Interviewer: What surface of the target does the binder cover?

Designer: The target is frataxin, an intracellular iron chaperone from Bacillus subtilis. The binder, a nanobody, covers a helix and a neighboring loop, both bearing acidic residues, and reaches a partly aromatic patch on and around the strands.

Interviewer: The target sequence is: MDVFSEYLAGIADPFHRERTEEVLTWIKNKYPNLHTEIKWNQPMFTDHGTFIIGFSVSKKHLAVAPEKVTIAHVEDDIVKAGYDYTEQLIRIPWNGPVDYTLLEKMIEFNILDKADCSTFWRK

The starting nanobody is: QVQLVESGGGLVQPGGSLRLSCAASGFDFDIAWMNWVRQPPGKGLEWVSGISSKSGYKTYADSVEGRFTIIRDNDKKMVYLQMTSLKTEDTAVYYCAREIYTGFLGVRRVLVVEGQGTQVTVSS

Structure prediction before any mutation:
């Protein structure tokens, strides 16, 4: 967790910090071929130079950014999880469970869908 | 080129109904969130309603909730606004709009009017 250590230390609320660390560690362990990095002060995972999934912390939720195409792809699963969302972000409330099945679906969709992607973002 | 073409406006009496249409082209409509905004006479734009890419999330301004319904048909690349119980205060030019984001990861969104709009006039 070396690249994320400074970011996590900057999260003031210990419960938010612990939850965020749990999610990031779970992804790192399940998808060891993804590269971990901080860009724009946000933790993220990339694959062969392309963005896969990123996170940010707010007062009420852990925000998940999987790109617009992926939010549209998993919209039914977001609704079933009961999460609030926008065109660009999914909001996981701190006081509710993390839907790891939804995270798997988004990450695995992006790995496959972006296998030939040569740019950081989708076109 | 992005095009949004609004239609279906007209003159209607208070309490009446009207259905607006928006034909979209030039962008990936099926993944875009779509909105209706309106401009009353002599006033700025106000947001009316929004719909997610697969209709799983619909939102309405307080002033129209319960009277207006936003609908999309992704096969036809169309957005509709079904209006009922119309009031004189609903008189405006109505536009459909897509969302444009200025920051990475979708932090800041802007609704952009790109069509000519369609006039709705509610008058006795």
């Amino acid at each position: 967790m070396d690249v994320f250590s400074e970011y996590l230390a900057g999260i003031a609320d210990p419960f938010h910090r612990e939850r965020t660390e749990e999610v990031l560690t779970w992804i790192k362990n399940k998808y060891p071929n993804l590269h971990t990095e901080i860009k724009w002060n946000q933790p993220m995972f990339t694959d062969h130079g392309t963005f896969i999934i990123g996170f940010s912390v707010s007062k009420k939720h852990l925000a998940v950014a999987p790109e617009k195409v992926t939010i549209a792809h998993v919209e039914d699963d977001i609704v079933k999880a009961g999460y609030d969302y926008t065109e660009q972000l999914i909001r996981i409330p701190w006081n509710g469970p993390v839907d790891y099945t939804l995270l798997e679906k988004m990450i695995e969709f992006n790995i496959l869908d972006k296998a030939d992607c040569s740019t950081f973002w989708r076109k | 080129q992005v095009q949004l073409v609004e239609s279906g406006g007209g003159l209607v009496q208070p309490g009446g109904s009207l259905r607006l249409s928006c034909a979209a082209s030039g962008f990936d409509f099926d993944i875009a969130w779509m909105n209706w905004v309106r401009q009353p006479p002599g006033k700025g734009l106000e947001w009316v309603s929004g719909i997610s890419s697969k209709s799983g999330y619909k939102t309405y301004a307080d002033s129209v909730e319960g009277r207006f319904t936003i609908i999309r048909d992704n096969d036809k690349k169309m957005v509709y606004l079904q209006m009922t119980s119309l009031k004189t205060e609903d008189t405006a030019v109505y536009y459909c709009a897509r969302e444009i984001y200025t920051g990475f990861l979708g932090v800041r969104r802007v609704l952009v009017v790109e069509g000519q709009g369609t006039q709705v006039t509610v008058s006795s």

What are the comparisons based on?

Designer: Every structure and outcome is computed, and none is confirmed by experiment. Each round mutates the reference, the best binder so far. Numbering runs sequentially along each chain, without an antibody scheme.

Interviewer: Does Glu99 to Lys enhance binding?

Designer: No, it reduces predicted binding. Glu99 sits near the target's Glu87, so reversing its charge looks attractive, but the lysine finds no steady partner. Nearby contacts shift both ways, and the lost hydrogen bond from binder Ser53 to target Glu75 may contribute.

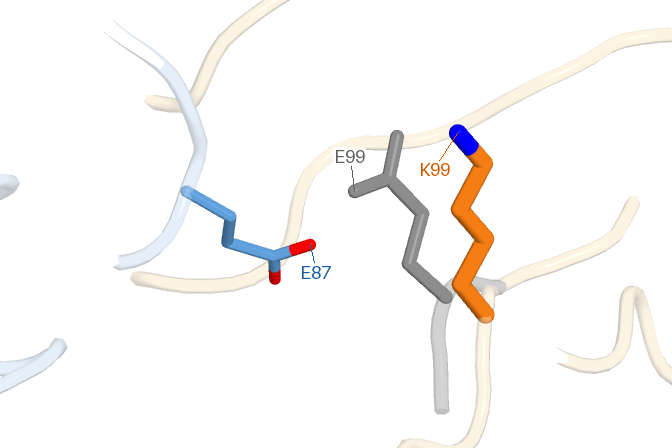
Glu99 to Lys is shown beside target Glu87, with the old side chain gray, the new one orange and the target blue. In every panel, a dashed line is a polar contact in that particular model; the description keeps to bonds found in a majority of the models.

Interviewer: Is Trp33 to Tyr an upgrade?

Designer: No, a large predicted downgrade. Trp33 lies against the target loop at Tyr85, Thr86 and Glu87, with a backbone hydrogen bond to Glu87. With tyrosine, the binder has no reliable placement, suggesting that this loop contact anchors it.

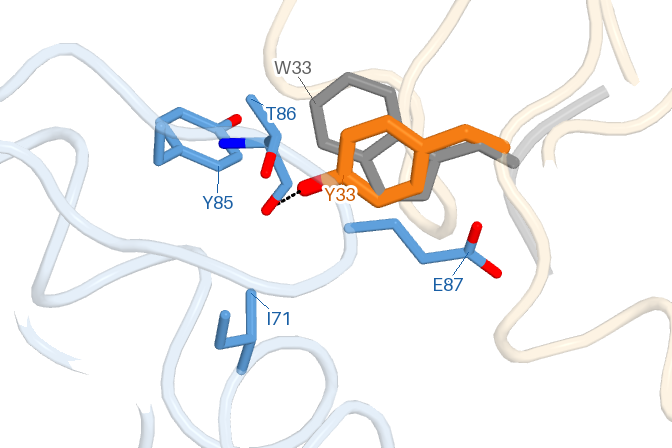
Trp33 to Tyr is shown with target Ile71, Tyr85, Thr86 and Glu87.

Interviewer: Would Leu105 to His make a stronger or weaker binder?

Designer: Neither; the prediction is comparable. Leucine touches target Ala65, and histidine also reaches Phe51 and Trp121. The cost of burying a more polar ring may offset that wider contact, and leucine stays.

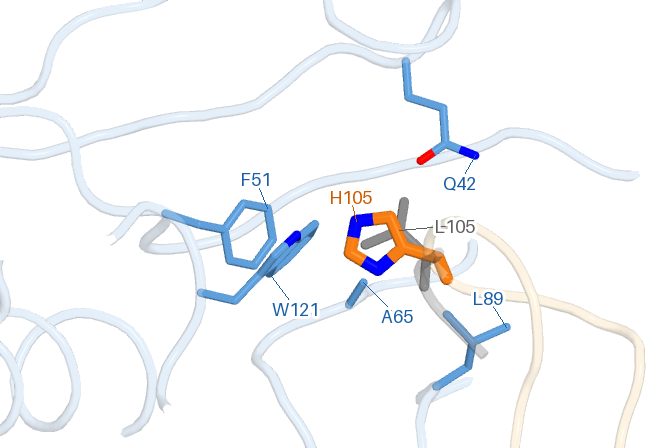
Leu105 to His is shown among target Phe51, Ala65 and Trp121.

Interviewer: Does Tyr57 to Met enhance binding?

Designer: Yes, it enhances predicted binding and becomes the reference. Both side chains rest on target Tyr85, so the contacts don't explain the gain, though flexible methionine may fit that ring more easily.

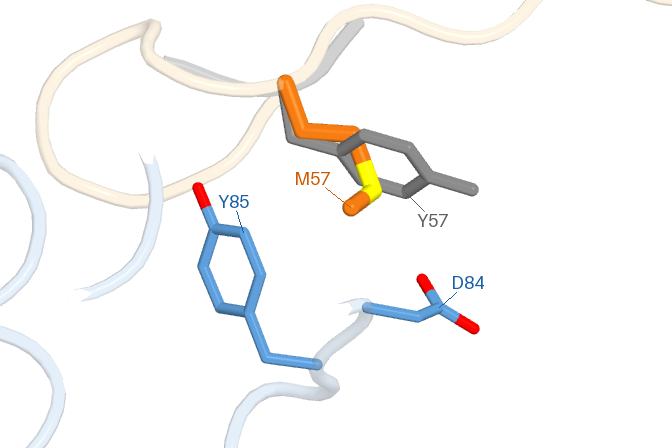
Tyr57 to Met is shown beside target Asp84 and Tyr85.

Interviewer: Is combining Trp33 to Phe, Ser55 to Gly, Gly56 to Leu and Phe104 to Tyr an upgrade?

Designer: More of a sidegrade in the model, so none is kept. Phe33 preserves the loop contacts, Gly55 only grazes target Glu75, and Tyr104 keeps target Trp40 but loses Gln42. Leu56 adds packing along the target helix. Gains and losses may cancel, but they can't be separated here.

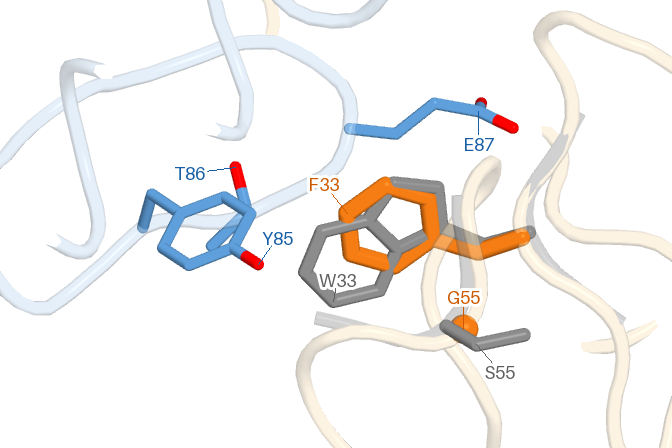
Trp33 to Phe and Ser55 to Gly are shown with target Tyr85, Thr86 and Glu87.

Interviewer: Would Ser53 to Trp, Lys54 to Arg, Met57 to Arg and Phe104 to Tyr make it stronger or weaker?

Designer: Far weaker, by prediction. In the reference, Ser53 and Lys54 hydrogen-bond to target Glu75, and Lys54 also bonds to the backbone of target Ala72 and His73. The variant finds no dependable orientation. Crowding at the helix is plausible, but no single mutation can be blamed.

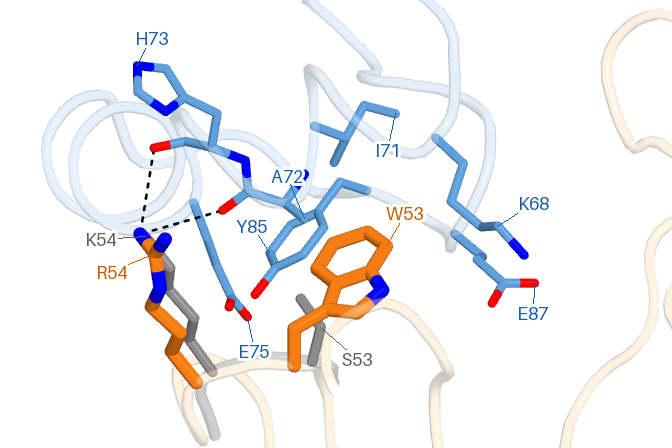
Ser53 to Trp and Lys54 to Arg are shown with target Ala72, His73 and Glu75.

Interviewer: Does Ser53 to Phe alone enhance binding?

Designer: No, predicted binding is essentially unaltered, and serine stays. The ring trades a hydrogen bond to target Glu75 for packing against Ile71, Ala72, Glu75 and Glu87. There seems to be room for it, with the exchange roughly even.

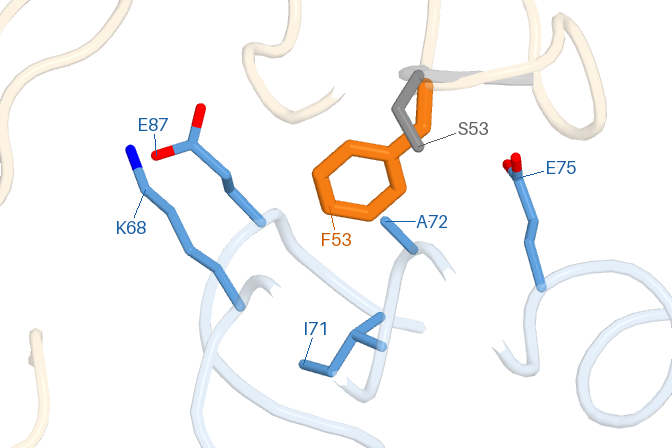
Ser53 to Phe is shown among target Ile71, Ala72, Glu75 and Glu87.

Interviewer: Is the set of Ile31 to Gly, Lys54 to Phe, Phe104 to Tyr and Leu105 to Ser an upgrade?

Designer: No, a steep computed downgrade, with the docking uncertain. It removes the isoleucine covering target Lys68, Val69 and Ala72, the lysine that bonds to the helix, and the leucine touching target Gln42 and Trp121. Several supports probably disappear together.

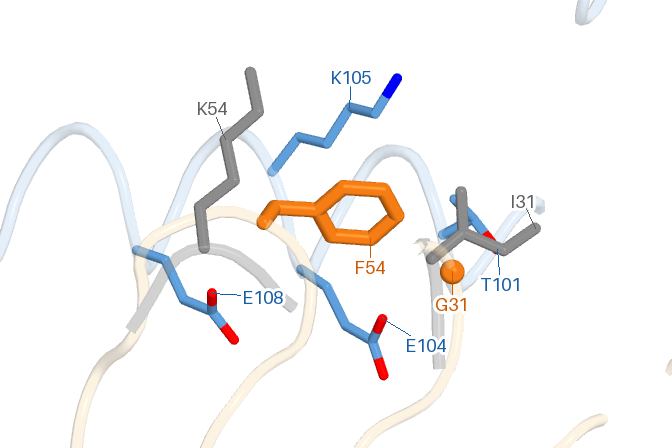
Lys54 to Phe and Ile31 to Gly are shown with target Thr101, Glu104, Lys105 and Glu108, the reference overlaid on the variant's pose.

Interviewer: With Met57 to Arg alone, is the binder stronger or weaker?

Designer: Neither; it is modelled as comparable, so methionine stays. Arginine still lies against target Tyr85, and adds a hydrogen bond to its backbone and a salt bridge to Asp84. Stripping water from charged groups may cost about what those bonds return.

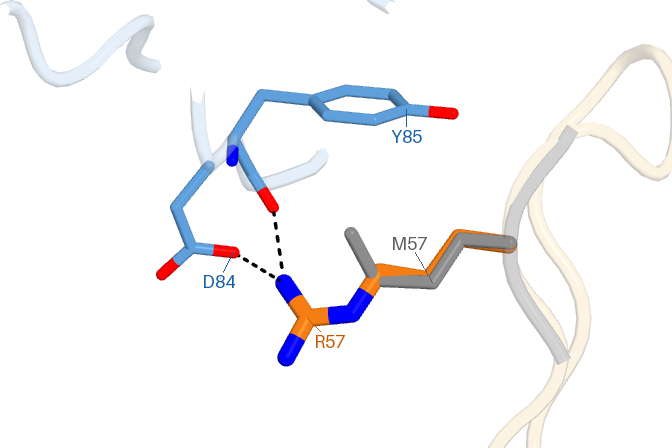
Met57 to Arg is shown beside target Asp84 and Tyr85.

Interviewer: Do Gly56 to Leu, Met57 to Arg, Ile100 to Thr and Phe104 to Tyr together enhance binding?

Designer: Yes, slightly, in the prediction, and all four enter the reference. Leu56 replaces a backbone hydrogen bond to target Glu75 with packing on Glu75, Asp76 and Val79, while Arg57 bridges to target Asp84. Thr100, like isoleucine, makes no lasting contact, and Tyr104 retains target Trp40. Broader coverage may help, but the credit belongs to the set.

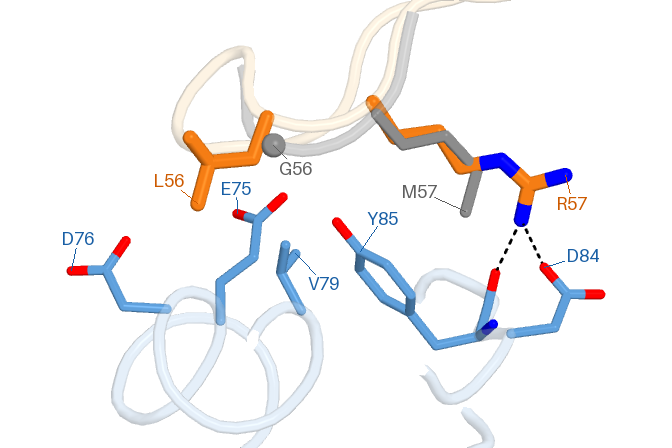
Gly56 to Leu and Met57 to Arg are shown with target Glu75, Asp76, Val79, Asp84 and Tyr85.

Interviewer: Is a round of Ile31 to Gly, Ser53 to Leu, Leu56 to Val and Leu105 to Ser an upgrade?

Designer: No, a large predicted downgrade, without a trustworthy pose. Ser53 loses its hydroxyl and three packing side chains shrink, including Leu105, which in the reference touches target Gln42, Phe51, Ala65 and Trp121. Lost hydrophobic contact is a likely contributor.

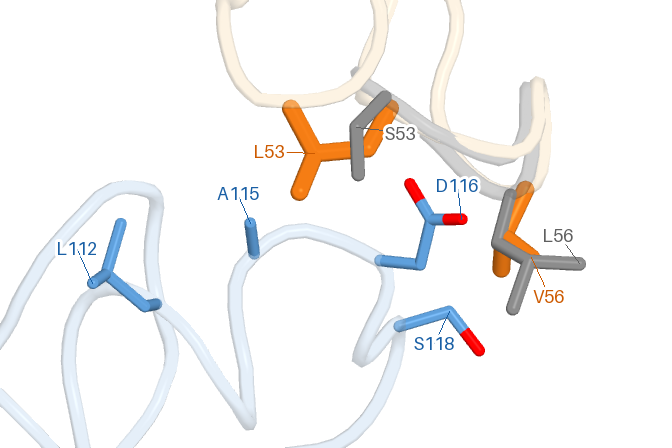
Leu56 to Val and Ser53 to Leu are shown with target Leu112, Ala115, Asp116 and Ser118, the reference overlaid on the variant's pose.

Interviewer: Would Ile31 to Lys, Ser52 to Ile, Tyr101 to Gln and Tyr104 to Met give a stronger or weaker binder?

Designer: A much weaker one is expected, and its placement is unclear. Ser52 normally hydrogen-bonds to target Glu75, which an isoleucine side chain cannot do. The rings resting on target Glu87, Gln88 and Trp40 also go, and Lys31 could repel target Lys68. Any of these might matter.

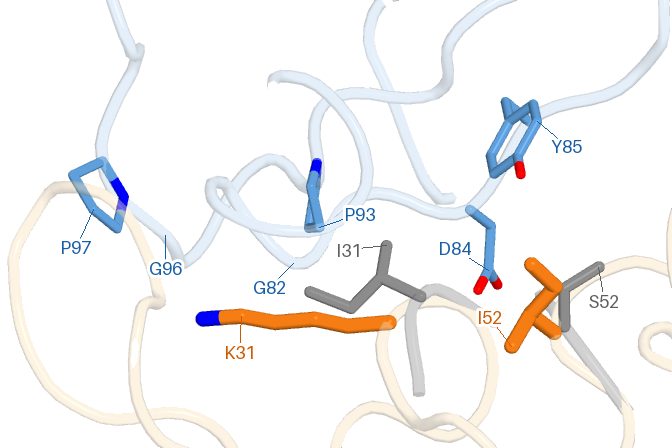
Ile31 to Lys and Ser52 to Ile are shown with target Asp84, Tyr85 and Pro93, the reference overlaid on the variant's pose.

Interviewer: Does Ser53 to Phe enhance binding on the current reference?

Designer: No, computed binding is again about the same, so it is left out. The ring makes the same trade as before. Binder Lys54 gains a salt bridge to target Asp76 but loses its bond to Ala72, which suggests contacts are merely redistributed.

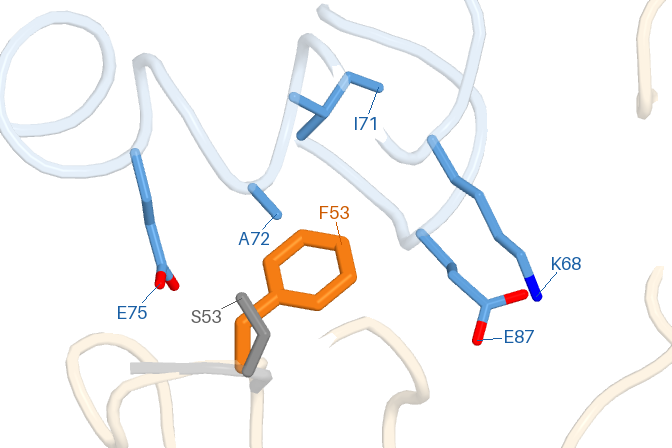
Ser53 to Phe is shown with target Lys68, Ile71, Ala72, Glu75 and Glu87.

Interviewer: Is combining Trp33 to His, Leu56 to Tyr, Tyr104 to Lys and Leu105 to Val an upgrade?

Designer: No, a severe downgrade in the model. It changes the side chains facing the target's loop, helix and aromatic patch all at once. No convincing complex emerges, so the contacts can't say which matters most.

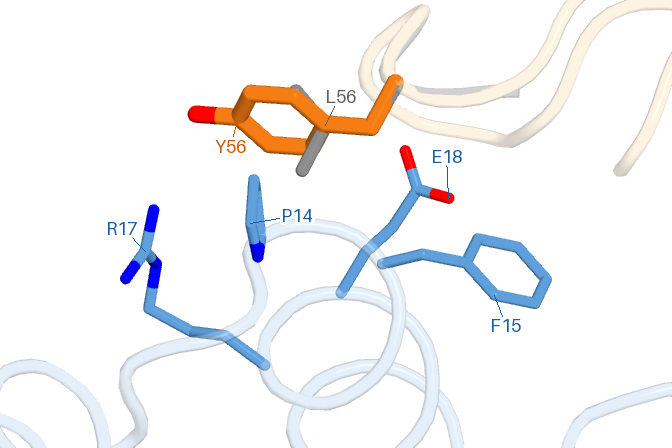
Leu56 to Tyr is shown with target Pro14, Phe15, Arg17 and Glu18, the reference overlaid on the variant's pose.

Interviewer: Would Val107 to Gly make it stronger or weaker?

Designer: Stronger, by prediction, and this becomes the reference. Neither residue steadily touches the target, so direct contacts offer no explanation. Glycine's backbone freedom may help the binder loop carrying Tyr104 and Leu105 settle.

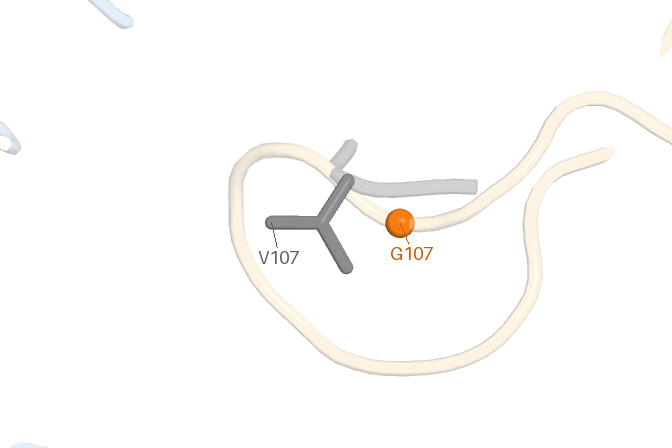
Val107 to Gly is shown with no target residue close enough to draw.

Interviewer: Do Ile31 to Gly, Ser53 to Leu, Lys54 to His and Leu56 to Val together enhance binding?

Designer: No, they sharply reduce modelled binding and leave the pose in doubt. All four original residues contact the target helix, between Lys68 and Val79. Disturbing its packing and hydrogen bonds together probably costs too much, though each mutation's share is unknown.

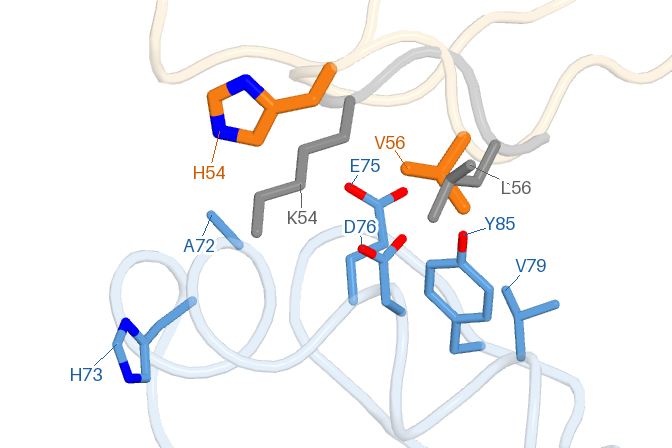
Leu56 to Val and Lys54 to His are shown with target Ala72, His73, Glu75, Asp76 and Val79.

Interviewer: Is Ile31 to Asp an upgrade?

Designer: No, a predicted downgrade. Aspartate still touches target Val69 and Ala72 but loses Lys68, despite their opposite charges, and binder Tyr104 shifts off target Trp40. This end of the helix appears to prefer a sizeable nonpolar partner.

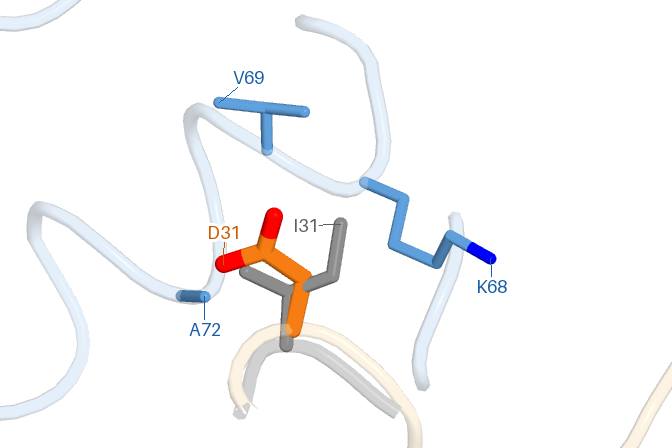
Ile31 to Asp is shown with target Lys68, Val69 and Ala72.

Interviewer: Would Ala32 to Arg, Tyr104 to Trp, Leu105 to Phe and Gly106 to Ile make it stronger or weaker?

Designer: Weaker, in the model. Arg32 adds a salt bridge to target Glu87 and lies against target Lys68, which binder Ile31 no longer reaches. Trp104 adds target Trp121, Phe105 extends to target Gly54 and Phe55, and Ile106 makes only glancing contact. The added bulk may strain the fit, but the contacts don't establish that.

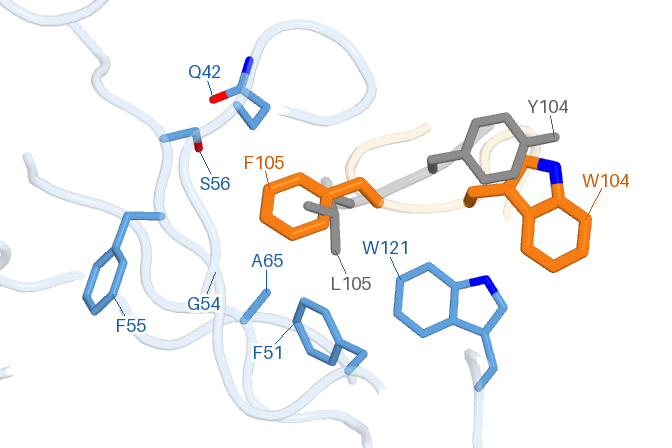
Leu105 to Phe and Tyr104 to Trp are shown with target Gln42, Phe51, Phe55, Ala65 and Trp121.

Interviewer: Does Trp33 to Asn enhance binding?

Designer: No, it greatly reduces predicted binding, and no reliable pose remains. Small, polar asparagine probably cannot replace the broad ring lying along target Tyr85, Thr86 and Glu87.

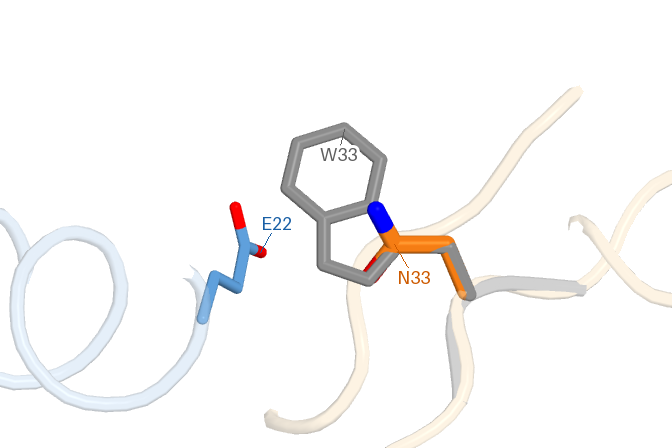
Trp33 to Asn is shown with target Glu22, the reference overlaid on the variant's pose.

Interviewer: Which design ranks best overall?

Designer: The one carrying Gly56 to Leu, Tyr57 to Arg, Ile100 to Thr, Phe104 to Tyr and Val107 to Gly. It is predicted to be far better than the start, with a confidently modelled interface. Its sequence is: QVQLVESGGGLVQPGGSLRLSCAASGFDFDIAWMNWVRQPPGKGLEWVSGISSKSLRKTYADSVEGRFTIIRDNDKKMVYLQMTSLKTEDTAVYYCARETYTGYLGGRRVLVVEGQGTQVTVSS

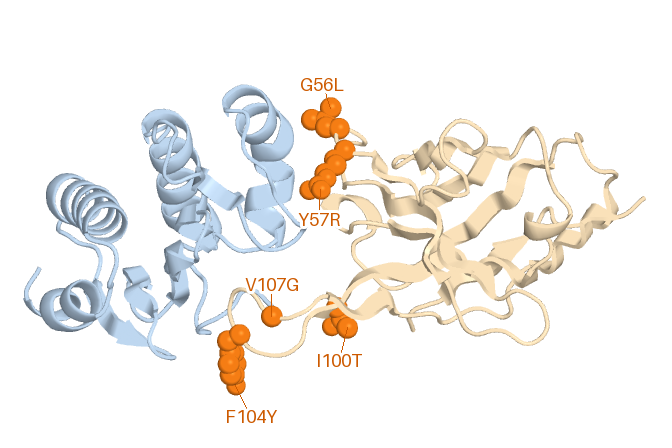
The whole final complex is shown with the target pale blue, the binder pale orange and the side chains that differ from the start as orange spheres.

Interviewer: What does this target want from a binder?

Designer: Against the target loop, the predictions favor Trp33, with Tyr101 nearby and a long, flexible methionine or arginine at binder position 57. Along the helix, they favor nonpolar Ile31 and Leu56, with Ser52, Ser53 and Lys54 hydrogen-bonding to target Glu75, although phenylalanine is tolerated at 53. The aromatic patch suits a ring at binder position 104 and leucine or histidine at 105, and glycine is preferred to valine at 107.

They disfavor tyrosine or asparagine at binder position 33, aspartate at 31, lysine at 99, and shrinking several packing side chains at once. An extra salt bridge or a larger side chain does not by itself promise better predicted binding.